# Mutating a minibinder against MinC

The target was the septum site-determining protein MinC from Bacillota.

Target sequence: MTRETVNNSSSTKPSVDSGFPIELEGLVDDNTILVQRTLRSGQSICHDGNVVVMGDVNPGAEIVAAGNIIVMGALRGVVHAGAQGDNDALVLAFRLRPTQLRIANHITRPPEEEESDPDYPEVARIKNDVVTIETFNAQMK

Starting minibinder: SNPGLYYMVFADNLPEKFKEAEEKAELVVTHIDPERDQTVKIYKGKDEEGNYLFIYVKRKGKDFYFFLFKRQ

The predicted pose of the binder on its target:
């Protein structure tokens, strides 16, 4: 039934996706949603689990997730992982340039860096009670 | 290790664990983004600790692997 490409359009929401999580390709498992598009300014997602975005998160977009946030492109918006107090949550993006990043109750605003397109993703997580951002590569884990 | 969630990212030395997950886990999503030279495949699997997602990303000629487990 929905095997073909369905483009399931039950998400006929207005142009702004804020407030209504998603449409989506549905839940990938019980607690993770997949967003198969770029989030643009004014759009937001709030989910009680993990959020995986298959595009960019532009300035002006926002994600609040009780779990982890993974962005398969450039993350330039506002994100809050571990939003119910999970200090072990992380934020991963192929280019991590958030306007504001919060994990649980720890906030940081990383400095803007070069526009290069790095070869490895970047990960933010709490280490020793501080949000730490590292370029992640095979030698580190 | 992270007690509620695990993840793993490799570039060069994941073949065995990836092969096991790919063989046992069910492929549920394939997303191709030619503009980013990127393909993402997401698999759903289960092990002794519960259900997990295994995410494979090929981007600009490099392979990346992530495991996400649900908190239970």
């Amino acid at each position: 039934m929905t095997r073909e490409t369905v483009n399931n359009s039950s998400s006929t929401k207005p142009s702004v996706d804020s407030g209504f999580p998603i449409e989506l390709e549905g839940l990938v498992d019980d607690n993770t949603i997949l967003v198969q598009r770029t989030l643009r300014s004014g759009q937001s997602i709030c989910h009680d689990g993990n959020v995986v975005v298959m595009g960019d998160v532009n300035p002006g977009a926002e994600i609040v997730a009780a779990g982890n946030i993974i962005v398969m492109g450039a993350l330039r918006g506002v994100v809050h992982a571990g939003a119910q107090g999970d200090n072990d949550a992380l934020v991963l993006a192929f280019r991590l340039r958030p306007t504001q990043l919060r994990i649980a109750n720890h906030i940081t605003r990383p400095p803007e860096e070069e526009e290069s397109d790095p070869d490895y993703p970047e990960v933010a997580r709490i280490k020793n009670d501080v949000v730490t951002i590292e370029t992640f590569n095979a030698q580190m884990k | 290790s992270n007690p509620g969630l695990y993840y793993m990212v490799f570039a060069d030395n994941l073949p065995e664990k990836f092969k096991e997950a790919e063989e046992k886990a069910e492929l549920v999503v394939t997303h191709i983004d030619p503009e980013r030279d990127q393909t993402v495949k997401i698999y759903k699997g289960k092990d002794e600790e519960g259900n997990y997602l295994f995410i494979y990303v090929k981007r600009k000629g490099k392979d990346f692997y992530f495991f996400l487990f649900k908190r239970q």

All structures here were modelled, and every verdict on binding is a prediction drawn from those models, not a measurement.

## 1. A11E/K44R

This mutant ranked level with the starting design, which remained the current lead. The binder's loop residue A11 had only grazed target Y120, and glutamate found no stable partner. On strand 3, arginine at 44 traded a marginal contact with target D29 for one with L27. Neither position seemed to contribute much.

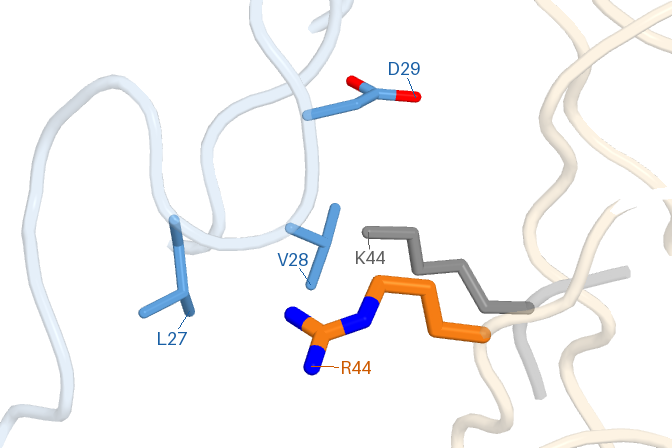
K44R beside target L27, V28 and D29, with the old side chain in gray, the new one in orange and target residues in blue. Each close-up shows one of several predicted models, with close polar atoms joined by dashes; the discussion ignores those that don't recur across predictions.

## 2. A11L/R36H

A11L/R36H came out far behind in the prediction. Leucine did reach target Y120, but the binder's loop residue 36 exchanged its salt bridge to target D56 for a hydrogen bond. Histidine is shorter than arginine and mostly uncharged, so it is probably a weaker partner for a carboxylate. The binder also moved, losing contacts with target T32, M72 and, through its F64, Y120.

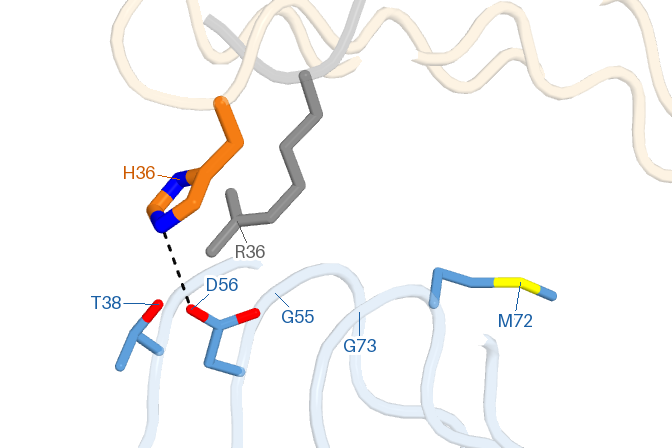
R36H with target G55, D56, M72 and G73.

## 3. A11R/R36K

The prediction put this mutant ahead, and it became the current lead. Binder K36 kept the salt bridge to target D56 and lay against G73 rather than G55, in a shifted pose. R11 had no lasting contact. A flexible, positive lysine plausibly suited this acidic site, although the two mutations were not tested apart.

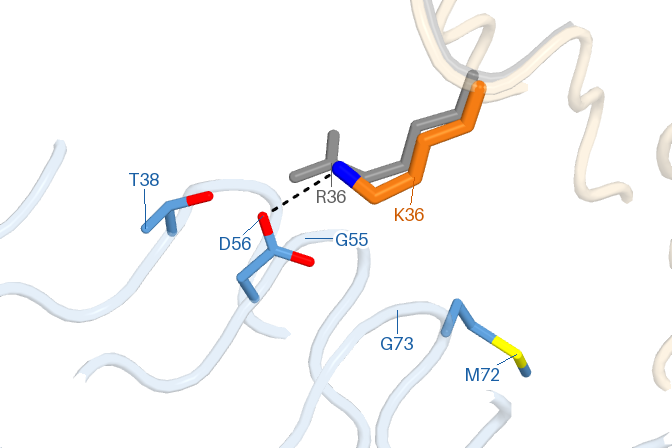
R36K with target G55, D56, M72 and G73.

## 4. Y6F/V40M

Y6F/V40M was a poorer predicted binder than the current lead. On strand 1, phenylalanine touched target N50, N68 and I70, but the backbone hydrogen bond that binder Y6 had made with N68 was gone. On strand 3, methionine met the same target residues as valine, M54 and M72. Its extra length may have crowded that patch, since binder H31 and K36 lost contacts with target Q36 and G73.

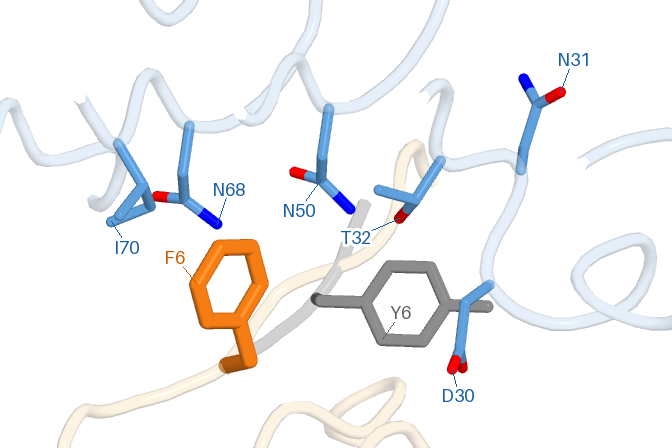
Y6F with target N50, N68 and I70.

## 5. F10A/L53A

This pair of alanines ranked worse. The binder's loop residue F10 had rested against target F136, and L53 on strand 4 against target V28 and T32. Neither alanine held a contact. Lost nonpolar burial is the likely cost, though its division between the sites is unknown.

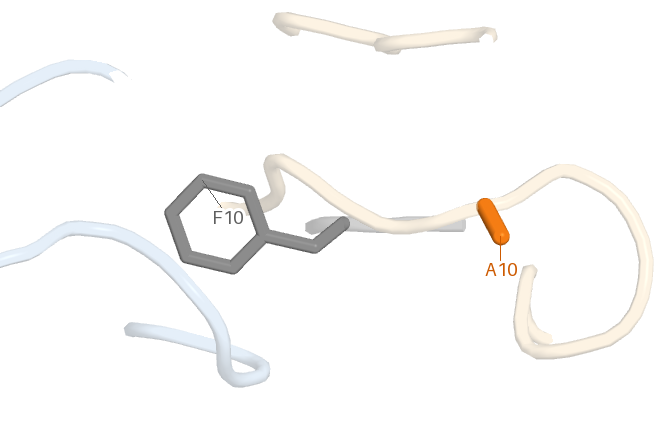
F10A, with the old binder overlaid on the new pose and no target residue near enough to draw.

## 6. Q38L/K62I

Q38L/K62I was predicted to be harmful. Binder Q38, on strand 3, had hydrogen-bonded to the backbone of target M72, which a leucine side chain cannot do. Isoleucine at 62 stayed against target D119 and Y120, as lysine had. The binder slid, gaining polar contacts along target D117 to D119 while its V40 came away from M72. The missing glutamine bond is a reasonable suspect.

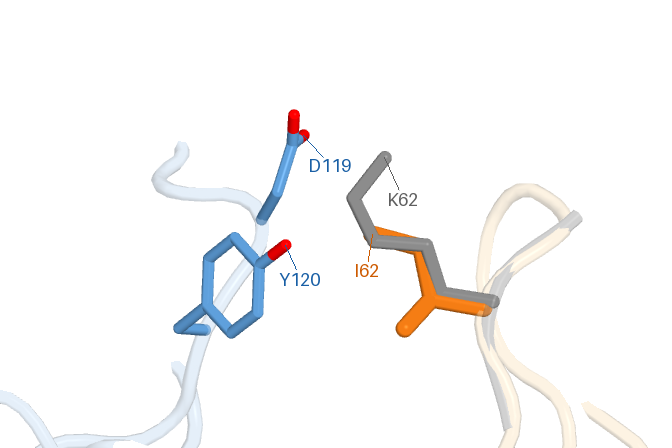
K62I with target D119 and Y120.

## 7. H31Y/R71K

The prediction scarcely changed with H31Y/R71K, and the current lead was kept. Tyrosine on strand 2 covered target Q36 and M54 just as histidine had. On strand 5, lysine retained the arginine's salt bridge to target D88 and added one to D86. Both swaps preserved the essential chemistry, a ring and a positive charge.

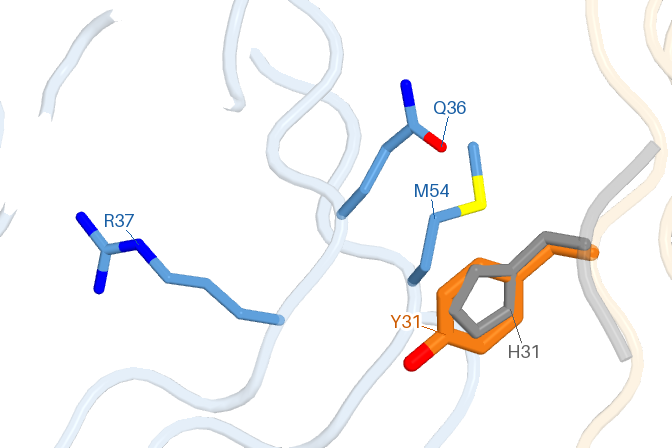
H31Y with target Q36, R37 and M54.

## 8. V57T/F66Y

This mutant ranked far worse. Binder V57 and F66, on strands 4 and 5, had lain over the hydrophobic patch of target M72, L92 and F94. Threonine kept F94 but lost M72, tyrosine kept M72 but lost L92, and the binder repositioned. Each mutation brought a hydroxyl to a greasy surface, where burying it without a partner would be costly.

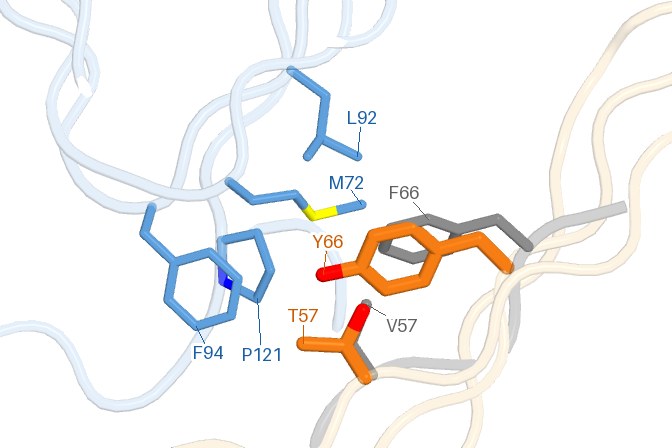
F66Y and V57T with target M72, L92, F94 and P121.

## 9. R11E/H31Y

R11E/H31Y was predicted to be harmless but no improvement. Binder residue 11 had no settled contact with either charge, and Y31 again took over histidine's place against target Q36 and M54. Tolerance of a charge reversal suggested that R11 had contributed little to the gain in mutant 3.

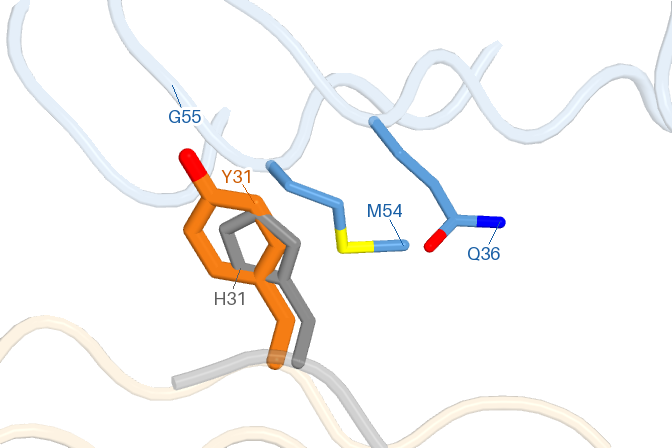
H31Y with target Q36, M54 and G55.

## 10. K44N/L53G

K44N/L53G came out behind in the prediction. Binder residue 44 was peripheral before and after, but glycine at 53 gave up the leucine's packing against target V28 and T32, and the pose changed. Together with mutant 5, this pointed to a need for a nonpolar side chain at 53. Glycine may also have loosened the strand.

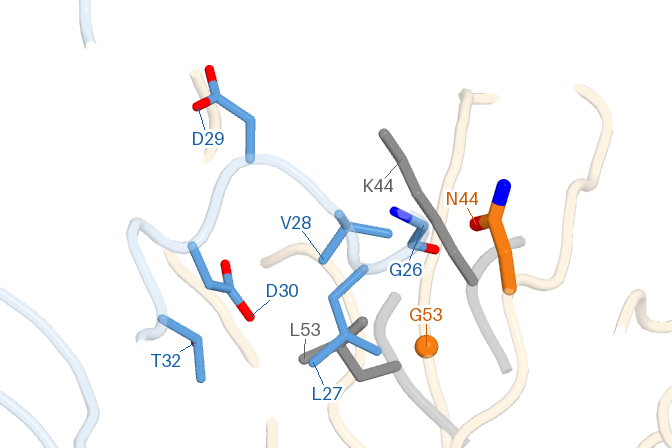
K44N and L53G with target G26, L27, V28, D29 and T32.

## 11. H31Y/F69R

This mutant was a better predicted binder and took over as the current lead. Y31 kept the contacts with target Q36 and M54, while residue 69 on strand 5 had no consistent contact before or after. Elsewhere, binder F66 gained target F94 and P121, and R11 formed a backbone hydrogen bond with target A138, though some other contacts lapsed. H31Y had appeared in two neutral mutants, so an indirect effect of F69R is possible but unproven.

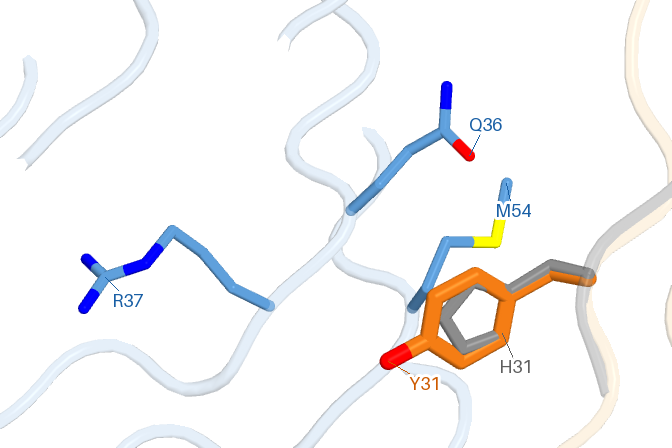
H31Y with target Q36, R37 and M54.

## 12. N2F/I32T

N2F/I32T ranked better still and became the current lead. Near the binder's N terminus, N2 had just brushed target D86, whereas phenylalanine lay along Q84, G85 and D86. A glycine-containing loop offers exposed backbone on which a flat ring can rest. Residue 32 on strand 2 held no contact in either form, and binder K44 settled against target D29.

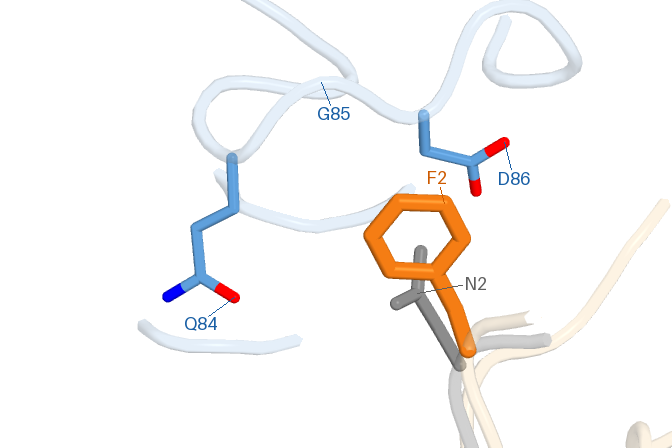
N2F with target Q84, G85 and D86.

## 13. F2N/R11A

Reverting these two positions left the prediction about even, so the current lead stood. Binder N2 lost the ring's contacts with target Q84 to D86, while A11 made a backbone hydrogen bond with target A138. Either the changes offset each other, or F2 mattered less than its contacts implied and I32T had helped indirectly.

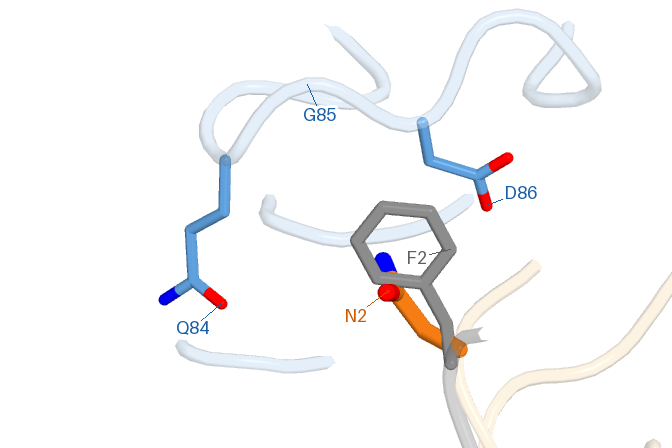
F2N with target Q84, G85 and D86.

## 14. Y7Q/V40T

Y7Q/V40T ranked alongside the current lead without displacing it. Binder residue 7 only skimmed target N68 as either tyrosine or glutamine. Threonine at 40 preserved valine's contacts with target M54 and M72. Set against the methionine in mutant 4, this hinted that a compact, branched shape mattered more here than strict hydrophobicity.

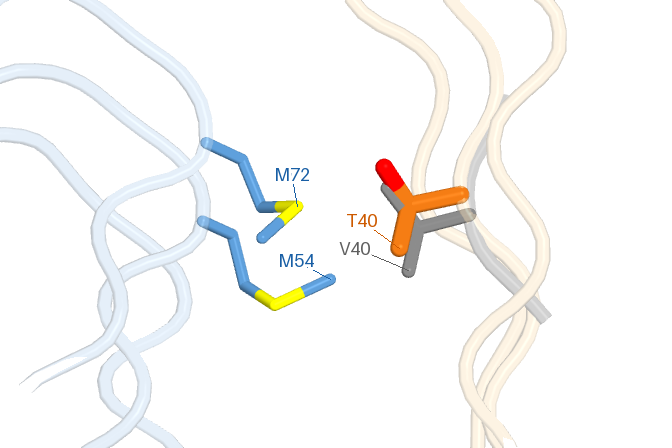
V40T with target M54 and M72.

## 15. F2R/F10A

F2R/F10A fell far behind in the prediction. Binder F10 had by now nestled against target L90, R125 and F136, and alanine reached none of them. Arginine at 2 left the target's Q84 to D86 loop, and the binder shifted. Since losing F2 had been tolerated in mutant 13, F10A was the likelier cause, although arginine may have carried its own cost.

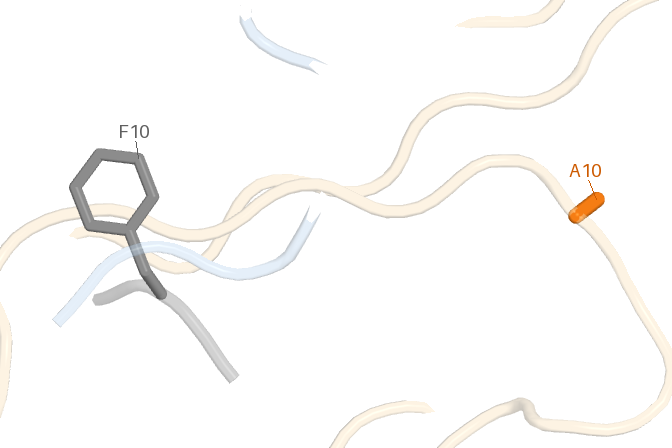
F10A, with the old binder overlaid on the new pose and no target residue within drawing range.

## 16. F2Y/F64A

This mutant was a much poorer predicted binder. Tyrosine at 2 stayed on the target loop and added hydrogen bonds to the backbone of Q84 and G85. On strand 5, however, alanine abandoned all of binder F64's contacts with target F94, Y120 and P121. Emptying that aromatic cluster probably outweighed anything gained at the edge.

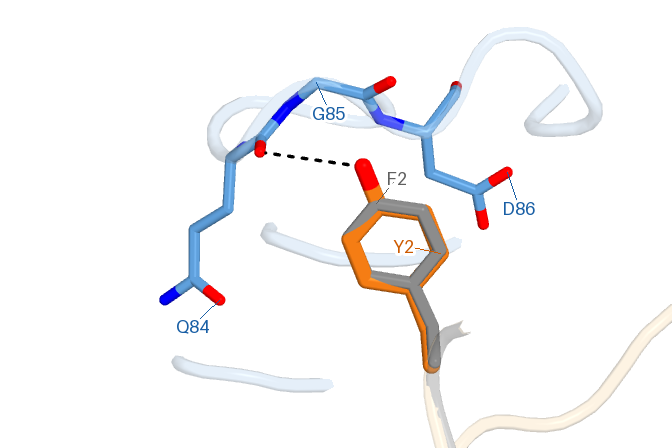
F2Y with target Q84, G85 and D86.

## 17. F10Y/L53Y

F10Y/L53Y ranked far worse, and its model was too uncertain to place the binder or assign new contacts. Binder F10 had faced target L90, R125 and F136, and L53 had faced V28 and T32. An added hydroxyl at the first site or a bulky ring at the second might not have fitted, but that is conjecture.

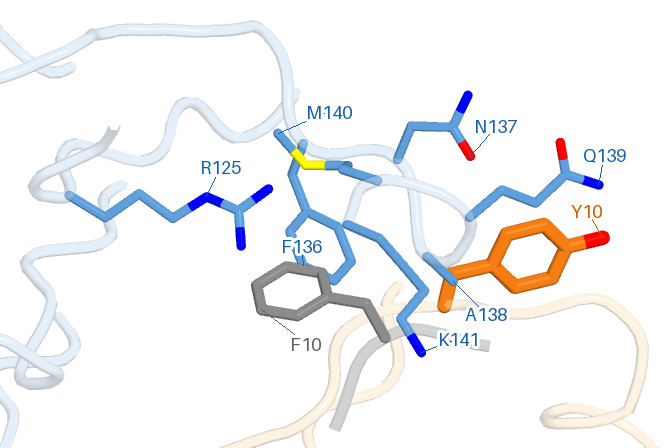
F10Y, overlaid on the earlier design's pose, with target R125 and F136 to K141.

## The final design

The best design was mutant 12, carrying N2F/A11R/H31Y/I32T/R36K/F69R. It ranked far better than the start, with a confidently predicted interface.

Final sequence: SFPGLYYMVFRDNLPEKFKEAEEKAELVVTYTDPEKDQTVKIYKGKDEEGNYLFIYVKRKGKDFYFFLRKRQ

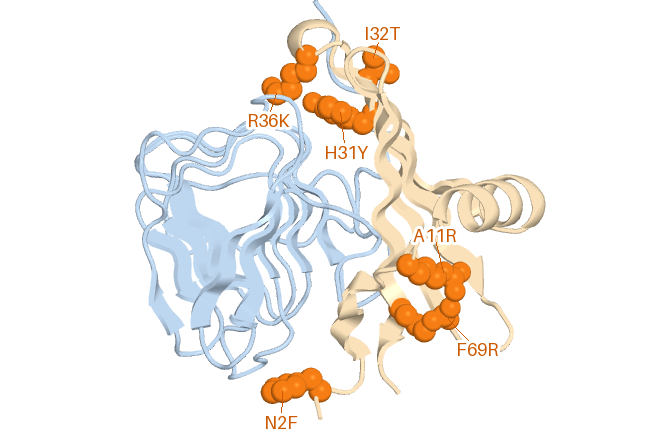
The whole final complex, with the target in pale blue, the binder in pale orange and side chains that differ from the start as orange spheres.

## What MinC wants from a binder

The predictions favored a binder whose strands laid hydrophobic side chains across MinC's nonpolar surface, although paired mutations leave each assignment an inference. Binder F64 and F66 covered target L92, F94, Y120 and P121, with V57 on M72 and F94. Binder F10 met target L90 and F136, and L53 met V28 and T32. Position 40 did best with a small branched residue against target M54 and M72, and either histidine or tyrosine served at 31.

Around this core, the models favored positive charges facing the target's aspartates: binder K36 at D56, and arginine or lysine at 71 near D86 and D88. They also favored keeping Q38 for its hydrogen bond to the target's M72 backbone. Binder positions 7, 11 and 44 appeared permissive, and the value of a ring at 2 remained uncertain.

The changes to avoid, by these predictions, were truncating binder F10, L53 or F64, replacing the positive residue at 36 with histidine, adding hydroxyls at 57 and 66 together, and placing tyrosines at both 10 and 53.